Mutating a minibinder against a plant glutathione transferase

The binder covered a largely aromatic and nonpolar surface on a glutathione transferase from Pentapetalae, where a loop bearing tryptophan and proline lay beside helices displaying tyrosine, tryptophan and lysine. All structures and binding outcomes described here came from computation, and none was measured.

Target sequence: MGDEKVVLLDFWPSPFGMRVRTALAVKGIKYKYKEEDLSNKSDLLLKMNPIHKKIPVLIHNGKPVCESLIQVESIDEIWPHKSPLLPTNPYQRAIAKFWADFVEKKIYDLGKKVWTTKGEEQEAAKKEFIECLKLLEGELGNKDYFGGENLGYVDVVLVPFYSWFYAYEKCGNLALKESAPS

Starting binder, 72 residues: SLFEMLLEDAFEIILDYRDNNKSVKKTFKELIKKLKKYDEVEDVKAAQFEDYIAVKVKGKDFEFFFYFFIEQ

The predicted pose of the binder on its target:
Amino acid sequence: MGDEKVVLLDFWPSPFGMRVRTALAVKGIKYKYKEEDLSNKSDLLLKMNPIHKKIPVLIHNGKPVCESLIQVESIDEIWPHKSPLLPTNPYQRAIAKFWADFVEKKIYDLGKKVWTTKGEEQEAAKKEFIECLKLLEGELGNKDYFGGENLGYVDVVLVPFYSWFYAYEKCGNLALKESAPS
Amino acid sequence: SLFEMLLEDAFEIILDYRDNNKSVKKTFKELIKKLKKYDEVEDVKAAQFEDYIAVKVKGKDFEFFFYFFIEQ
Repeated sequence: MGDEKVVLLDFWPSPFGMRVRTALAVKGIKYKYKEEDLSNKSDLLLKMNPIHKKIPVLIHNGKPVCESLIQVESIDEIWPHKSPLLPTNPYQRAIAKFWADFVEKKIYDLGKKVWTTKGEEQEAAKKEFIECLKLLEGELGNKDYFGGENLGYVDVVLVPFYSWFYAYEKCGNLALKESAPS
Repeated sequence: SLFEMLLEDAFEIILDYRDNNKSVKKTFKELIKKLKKYDEVEDVKAAQFEDYIAVKVKGKDFEFFFYFFIEQ
């Protein structure tokens, strides 16, 4: 059988799984979705990700890829002509990866602080969060997506946080918006 | 928009959960009940994952996912 076999071990509430599902959907890649019970992880999950024992796990032709950002990049490399997520130019590719890393290191932590703290700590976190969002807005510029006319790598990394950005805008002065995931 | 209305309703319930020390289980029931009142909505699921509450809202031609940070 010449069919490629793609299996995703996932848990539907995971924002990290959402990144991978979004990448596969944008590229029109057929896959078998396997929902995990995190209180009773399957033997397959434990076999395919024995180090971290976490979802999501992308299994391509029996070979596991772990960690959501690595999985998204791998999907893009396997199917580079189907709705490319990363540019082919090495410098532009590095810039996209920089902003993805910025989101992982800055936006996630600051967003969590804004929600979970109060008083002076919360106000400081809000101020820093707004500055980080302004930097992202600068990178977005006049584009519809970080990838330009089409959804790109940075957009996929951001997709789980869209509802958080909107909610914070309602409670504050943030104007950054992203396209809703499918 | 429908997305914005659903998200705003969900967010109010999540704020109430945070500010009034409500149970996660009761909060999920409120989310499902409130969001299913929309004619366009066919199904609503809510679950906790790590530091998030995730809400999935499905209709005929859409599926929205909302993620909200929580304290554990």

The binder's first helix laid Leu7 against target Ser163 and Tyr166, and gathered Phe11, Ile14, Leu15 and Arg18 around target Trp115. From the binder's strands, Phe49 and Tyr67 reached the region around target Pro15, while Phe69 met target Tyr108, Trp115 and Trp164. Each mutant was made from, and compared with, the best design so far, called the reference.

The double mutant Y52E/Y67V was predicted to destabilize the complex. Binder Tyr52 had rested against target Pro15, Tyr108 and Phe161, whereas glutamate offered only a hydrogen bond to Tyr108. Binder Val67 made backbone hydrogen bonds but gave up the tyrosine's packing against target Ser14, Pro15, Met18 and Pro160. Removing both rings probably left too much nonpolar surface uncovered.

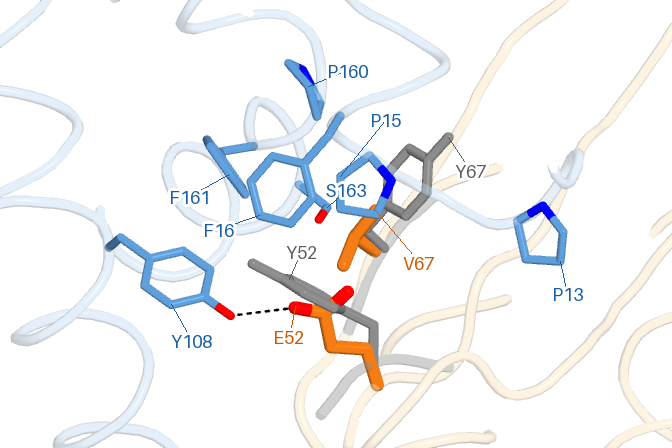
Y67V and Y52E near target Pro15, Tyr108 and Pro160, with old side chains gray, new ones orange and target residues blue. These views use one predicted model apiece and draw its polar contacts as dashes; a bond that most other predictions lack is treated as absent in the text.

F3W/K45L/A47V/F66N gave a large predicted loss. In the reference, binder Lys45 and Ala47 lay against target Trp12, while binder Phe3 and Phe66 touched target Tyr162 and Ser163, respectively. The mutant could not be placed reliably on the target, so its contacts offered no explanation.

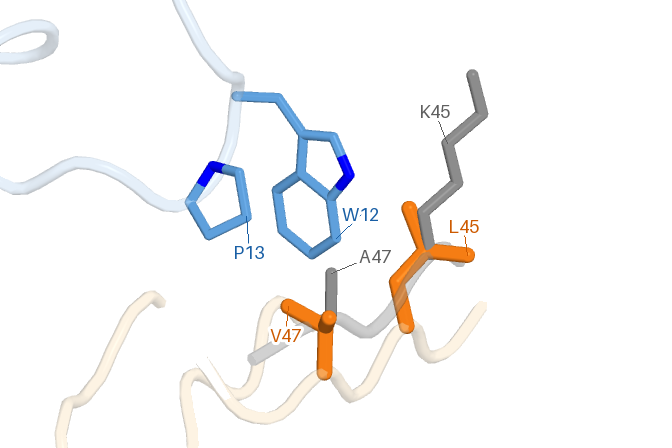
A47V and K45L beside target Trp12 and Pro13.

In the first helix, E8Y/I14L was predicted to be tolerated, with no clear change. Binder residue 8 exchanged its hydrogen bond and packing with target Tyr166 for contact with target Lys170, and binder Leu14 touched target Trp115 as isoleucine had. The starting design remained the reference.

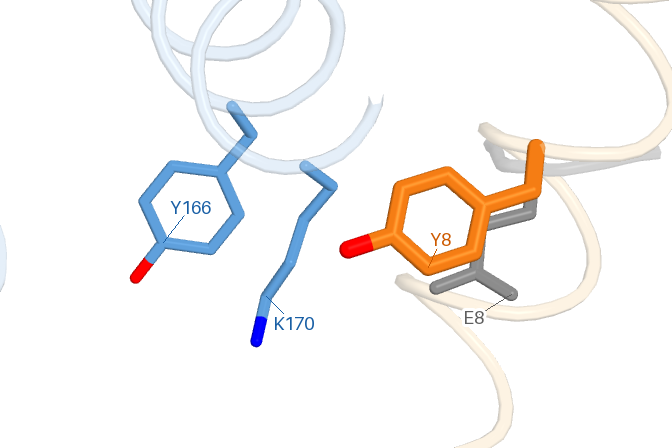
E8Y with target Tyr166 and Lys170.

A46L/I70W was predicted to stabilize the complex and became the reference. Both positions were peripheral before and after mutation, with binder residue 46 grazing target Trp12 and binder residue 70 grazing target Trp115. No substantial new contact appeared to account for the gain.

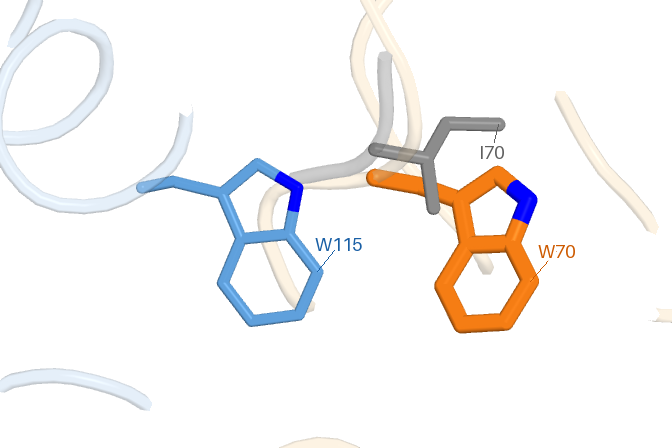
I70W near target Trp115.

A large predicted loss followed F11Q/R18V/Y67F/F68L. Binder Phe11 had touched target Trp164, Ala167 and Cys171, but glutamine met target Trp115 instead. Binder Val18 and Leu68 had no lasting contacts, where their predecessors had reached target Trp115 and Trp164, respectively. Since binder Phe67 remained well packed, the other mutations may have contributed, although none was tested alone.

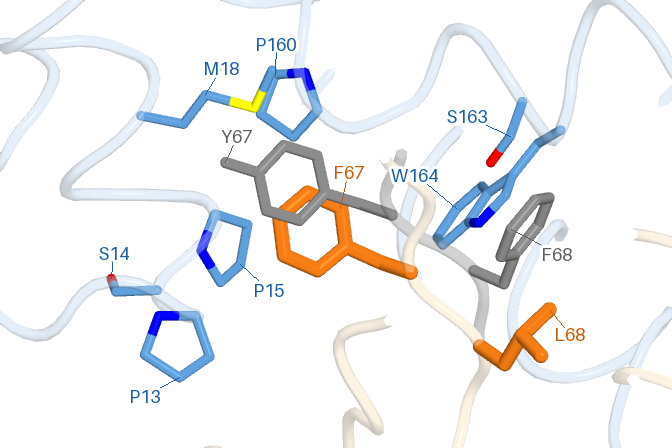
Y67F and F68L among target Pro15, Met18, Ser163 and Trp164.

R18K/L46A/Y52L was predicted to be advantageous and was carried forward, restoring the binder's original Ala46. In the second strand, Leu52 covered less than tyrosine but still packed against target Pro15 and Tyr108, as the earlier glutamate had not. Binder Lys18 only brushed target Trp115. Elsewhere, binder Tyr67 gained a hydrogen bond to the backbone of target Pro13, so the combination may have let that ring settle more favorably.

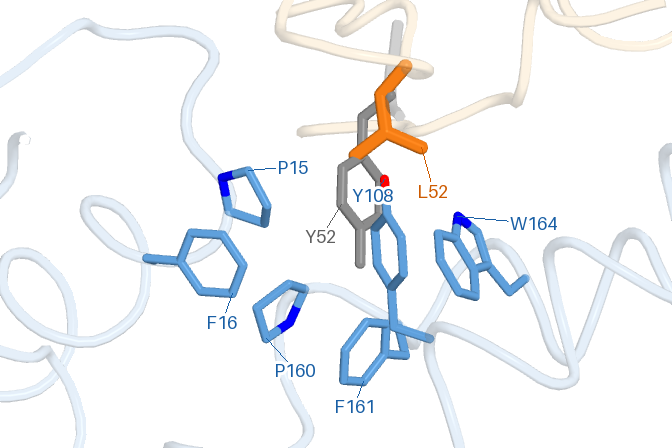
Y52L with target Pro15, Phe16, Tyr108 and Pro160.

The single mutation I14L was predicted to be damaging. Binder Ile14 had packed against target Trp115, which leucine scarcely reached, and renewed contact there from binder Lys18 did not compensate. Leucine had kept this contact in the tolerated E8Y/I14L mutant, so the effect of moving the side chain's branch apparently depended on the surrounding sequence.

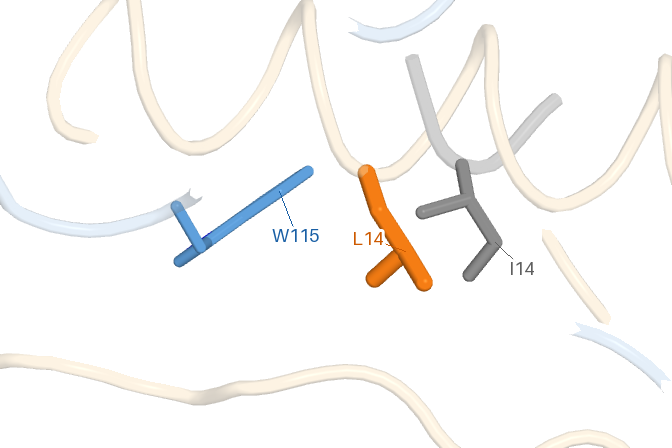
I14L beside target Trp115.

E4K/D51Q was predicted to destabilize the complex severely. Binder Asp51 had formed a salt bridge with target Lys112, while binder Glu4 lay at the fringe of target Tyr166. Neutral glutamine cannot form such an ion pair, a plausible cost, but the mutant's position was too uncertain to confirm this, and the charge reversal could also have mattered.

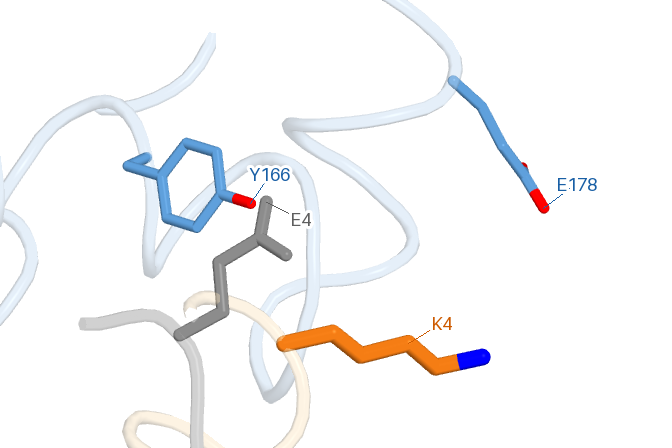
E4K near target Tyr166 and Glu178.

For F11M/A46M/F49L/K56V, the predicted loss was large. Binder Phe49 had spread across target Phe11, Pro13, Ser14, Pro15, Phe16 and Leu38, whereas leucine reached only target Phe11 and Ser14. The binder's own residue 11, now methionine, lost its hold on target Trp115 and Cys171. Both replacements were hydrophobic, which suggested that ring size and shape mattered beyond nonpolar character.

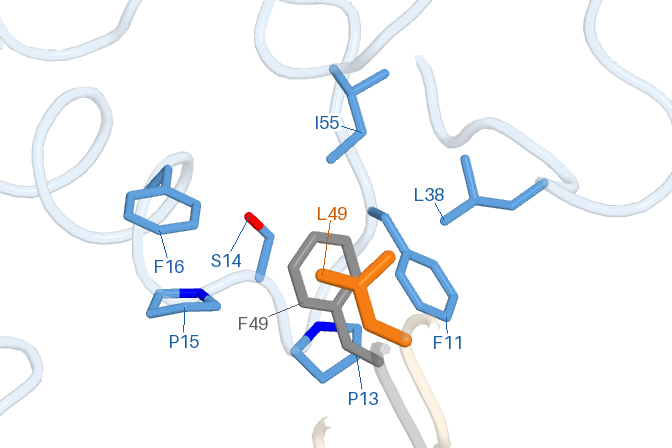
F49L with target Phe11, Pro13, Ser14, Phe16 and Leu38.

F3Y/E8D/I14M/D51E produced a predicted gain and became the reference. The new hydroxyl of binder Tyr3 bonded to the backbone of target Ser163. Binder Asp8 formed a salt bridge with target Lys170 and a hydrogen bond with target Tyr166, while binder Met14 maintained contact with target Trp115. Binder Glu51, a methylene longer than aspartate, kept the bridge to target Lys112 and also bonded to target Tyr108. These added polar contacts probably helped, but their shares could not be separated.

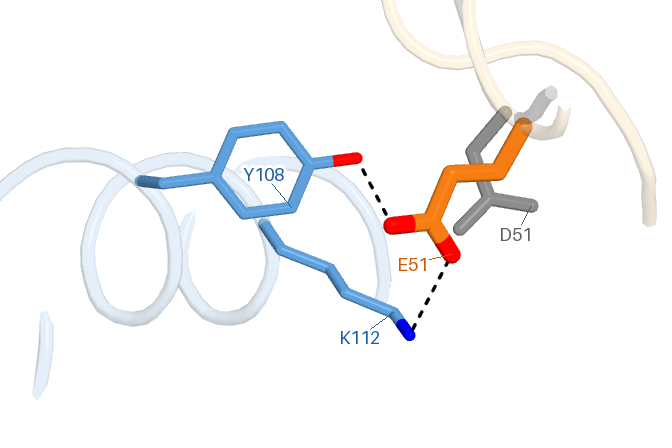
D51E with target Tyr108 and Lys112.

In the third strand, F69I was predicted to destabilize the complex. Isoleucine preserved most of the ring's partners and the backbone hydrogen bond to target Trp115, but no longer touched target Gly111. Binder Met14 also lost contact with target Trp115. Glycine leaves a shallow hollow on a helix, which phenylalanine probably filled better than a short, branched side chain.

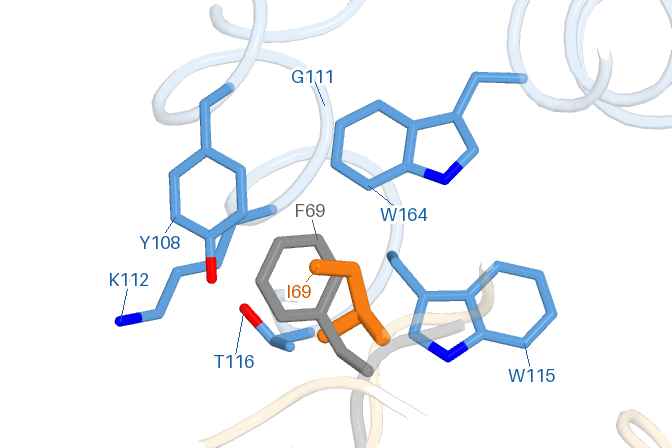
F69I among target Tyr108, Gly111, Trp115 and Trp164.

E4M/M14E/F66L/Y67E was predicted to be highly damaging. Binder Glu67 packed only against target Pro15, losing the tyrosine's broad coverage and its hydrogen bonds to the backbone of target Pro13 and Ser14. Binder Met4 forfeited a salt bridge to target Lys177, and binder Glu14 set a charge against target Trp115. Stripping water from carboxylates at such nonpolar sites was probably costly.

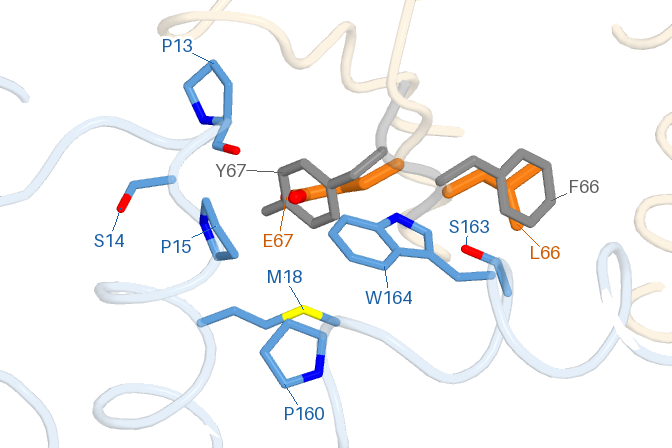
Y67E and F66L near target Pro13, Pro15, Met18 and Ser163.

E30R, in the binder's second helix, brought a predicted gain and was retained. Neither glutamate nor arginine made lasting contact with the target. At target Tyr166, binder Tyr3 gained packing while binder Asp8 lost its contacts. These shifts did not clearly explain the result, and an effect on the binder's fold or overall charge remained conjecture.

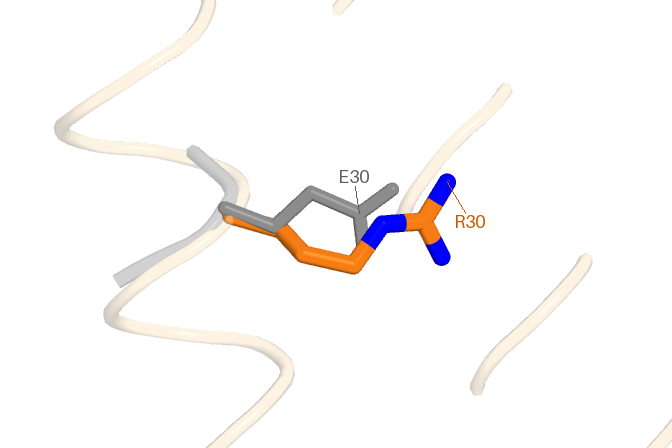
E30R, with no target residue near enough to be drawn.

F65W/F69T was predicted to destabilize the complex greatly. Binder Trp65 kept the contacts with target Trp12 and Met18, but binder Thr69 lost target Tyr108 and Gly111, along with the backbone hydrogen bond to target Trp115. Together with F69I, this suggested that small, branched residues filled the site poorly, although a cost from the added tryptophan could not be excluded.

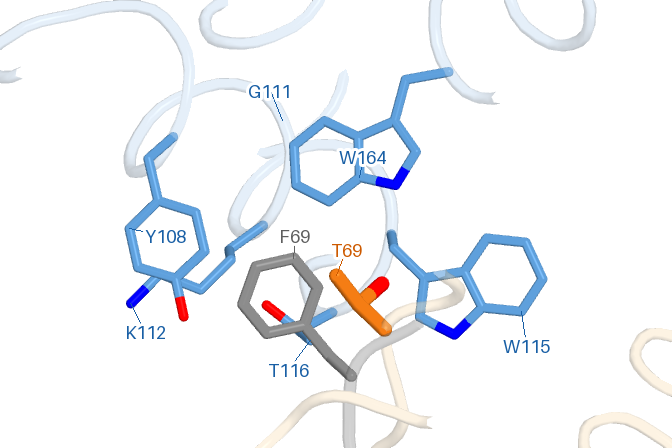
F69T with target Tyr108, Gly111, Lys112 and Trp115.

With L7R/F64L/E71R came a large predicted loss. Binder Arg7 still lay against target Ser163 and Tyr166, but neighboring binder Tyr3 lost its contacts with both. Binder Arg71 no longer touched target Thr116, and binder residue 64 stayed outside the interface. One possible cause was that a long, charged side chain in place of Leu7 disturbed the seating of the helix.

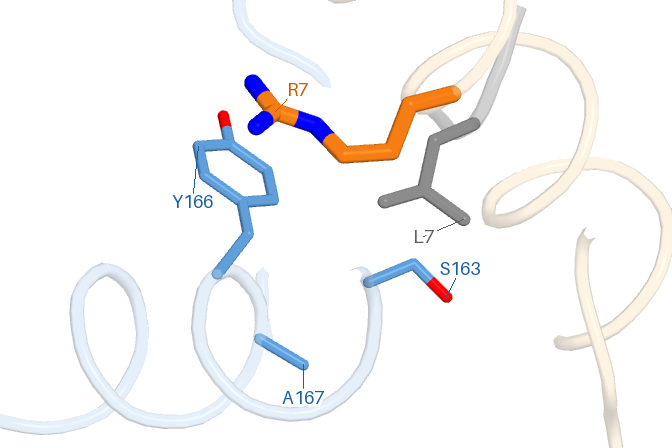
L7R beside target Ser163, Tyr166 and Ala167.

L7F/E51D/Y67F/F68S was predicted to be strongly damaging. Binder Phe67 still covered target Pro15, Met18 and Pro160, but had no hydroxyl to bond to the backbone of target Pro13 and Ser14. Binder Asp51 kept its polar interactions while losing packing against target Tyr108. Binder Phe7 added target Ala167, and binder Ser68 still touched target Trp115. The missing hydroxyl was a likely contributor, though it was not isolated.

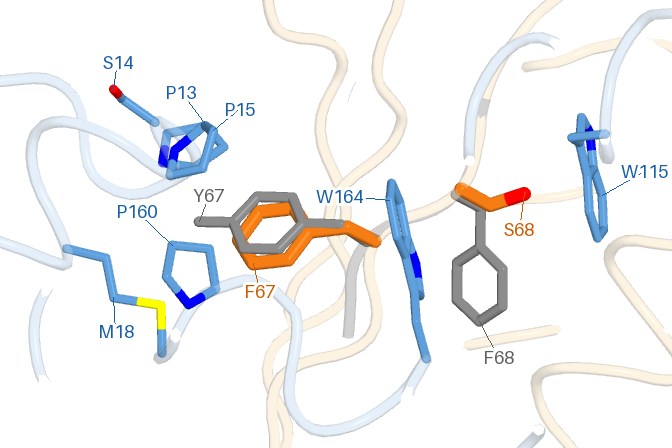
Y67F and F68S with target Pro13, Ser14, Trp115 and Pro160.

The mutant K56R/Y67W showed a predicted loss. Binder Arg56 rested on target Trp12 as lysine had. Binder Trp67 retained much of the tyrosine's packing and a hydrogen bond to the backbone of target Pro13, but not the one to Ser14. Binder Tyr3 and Leu52 also lost contacts, perhaps because the larger ring shifted the fit.

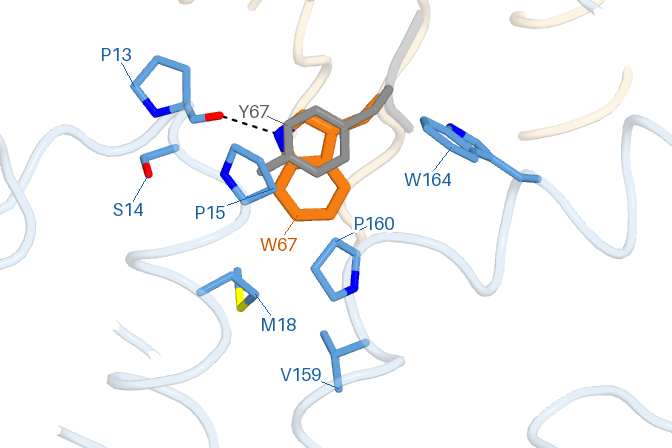
Y67W among target Pro13, Ser14, Met18 and Pro160.

E4S/F11L/F49W/A54V was predicted to destabilize the complex sharply. Binder Phe49 and Ala54 had both lain against target Pro13, so enlarging them together may have crowded the target loop. The mutant also lacked the ring of binder Phe11, which had touched target Trp115 and Ala167. No dependable bound arrangement emerged, leaving these explanations tentative.

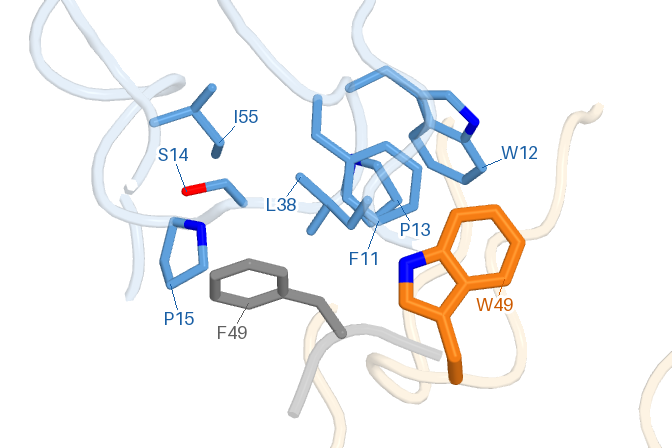
F49W, laid onto the reference's pose, near target Phe11, Pro13, Leu38 and Ile55.

The best design overall was the reference established by E30R. It carried F3Y/E8D/I14M/R18K/E30R/D51E/Y52L/I70W and represented a large predicted gain over the start.

Final binder: SLYEMLLDDAFEIMLDYKDNNKSVKKTFKRLIKKLKKYDEVEDVKAAQFEELIAVKVKGKDFEFFFYFFWEQ

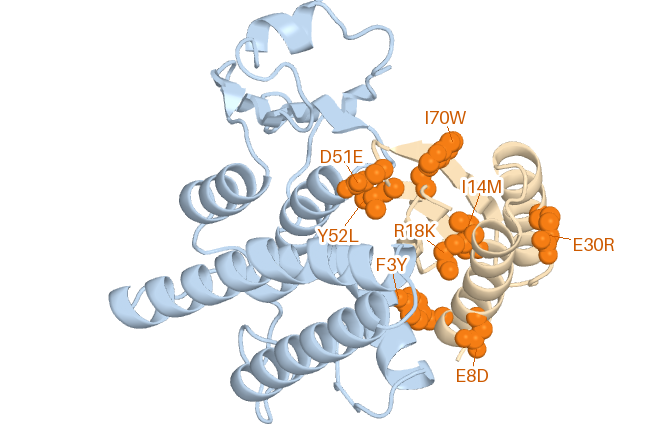
The whole final complex, with the target pale blue, the binder pale orange and side chains that differ from the start as orange spheres.

For this target, the predictions favored an interface carried by aromatic residues on the binder's strands: Phe49 across the target loop around Pro13, Tyr67 against target Pro15, Met18 and Pro160 with its hydroxyl bonded to the loop backbone, and Phe69 over target Gly111 and its aromatic neighbors. The evidence was most direct for Phe69, since the other two were changed only in combinations. At binder position 52, leucine sufficed.

Around this core, the favored designs placed nonpolar Leu7 against target Tyr166, and nonpolar Phe11, Met14 and Leu15 against target Trp115. They paired binder Glu51 and Asp8 with target Lys112 and Lys170, and offered the hydroxyl of binder Tyr3 to the backbone of target Ser163. The predictions went against mutants that shrank or enlarged the core rings, introduced charge at binder positions 7, 14 or 67, or removed the acid facing target Lys112.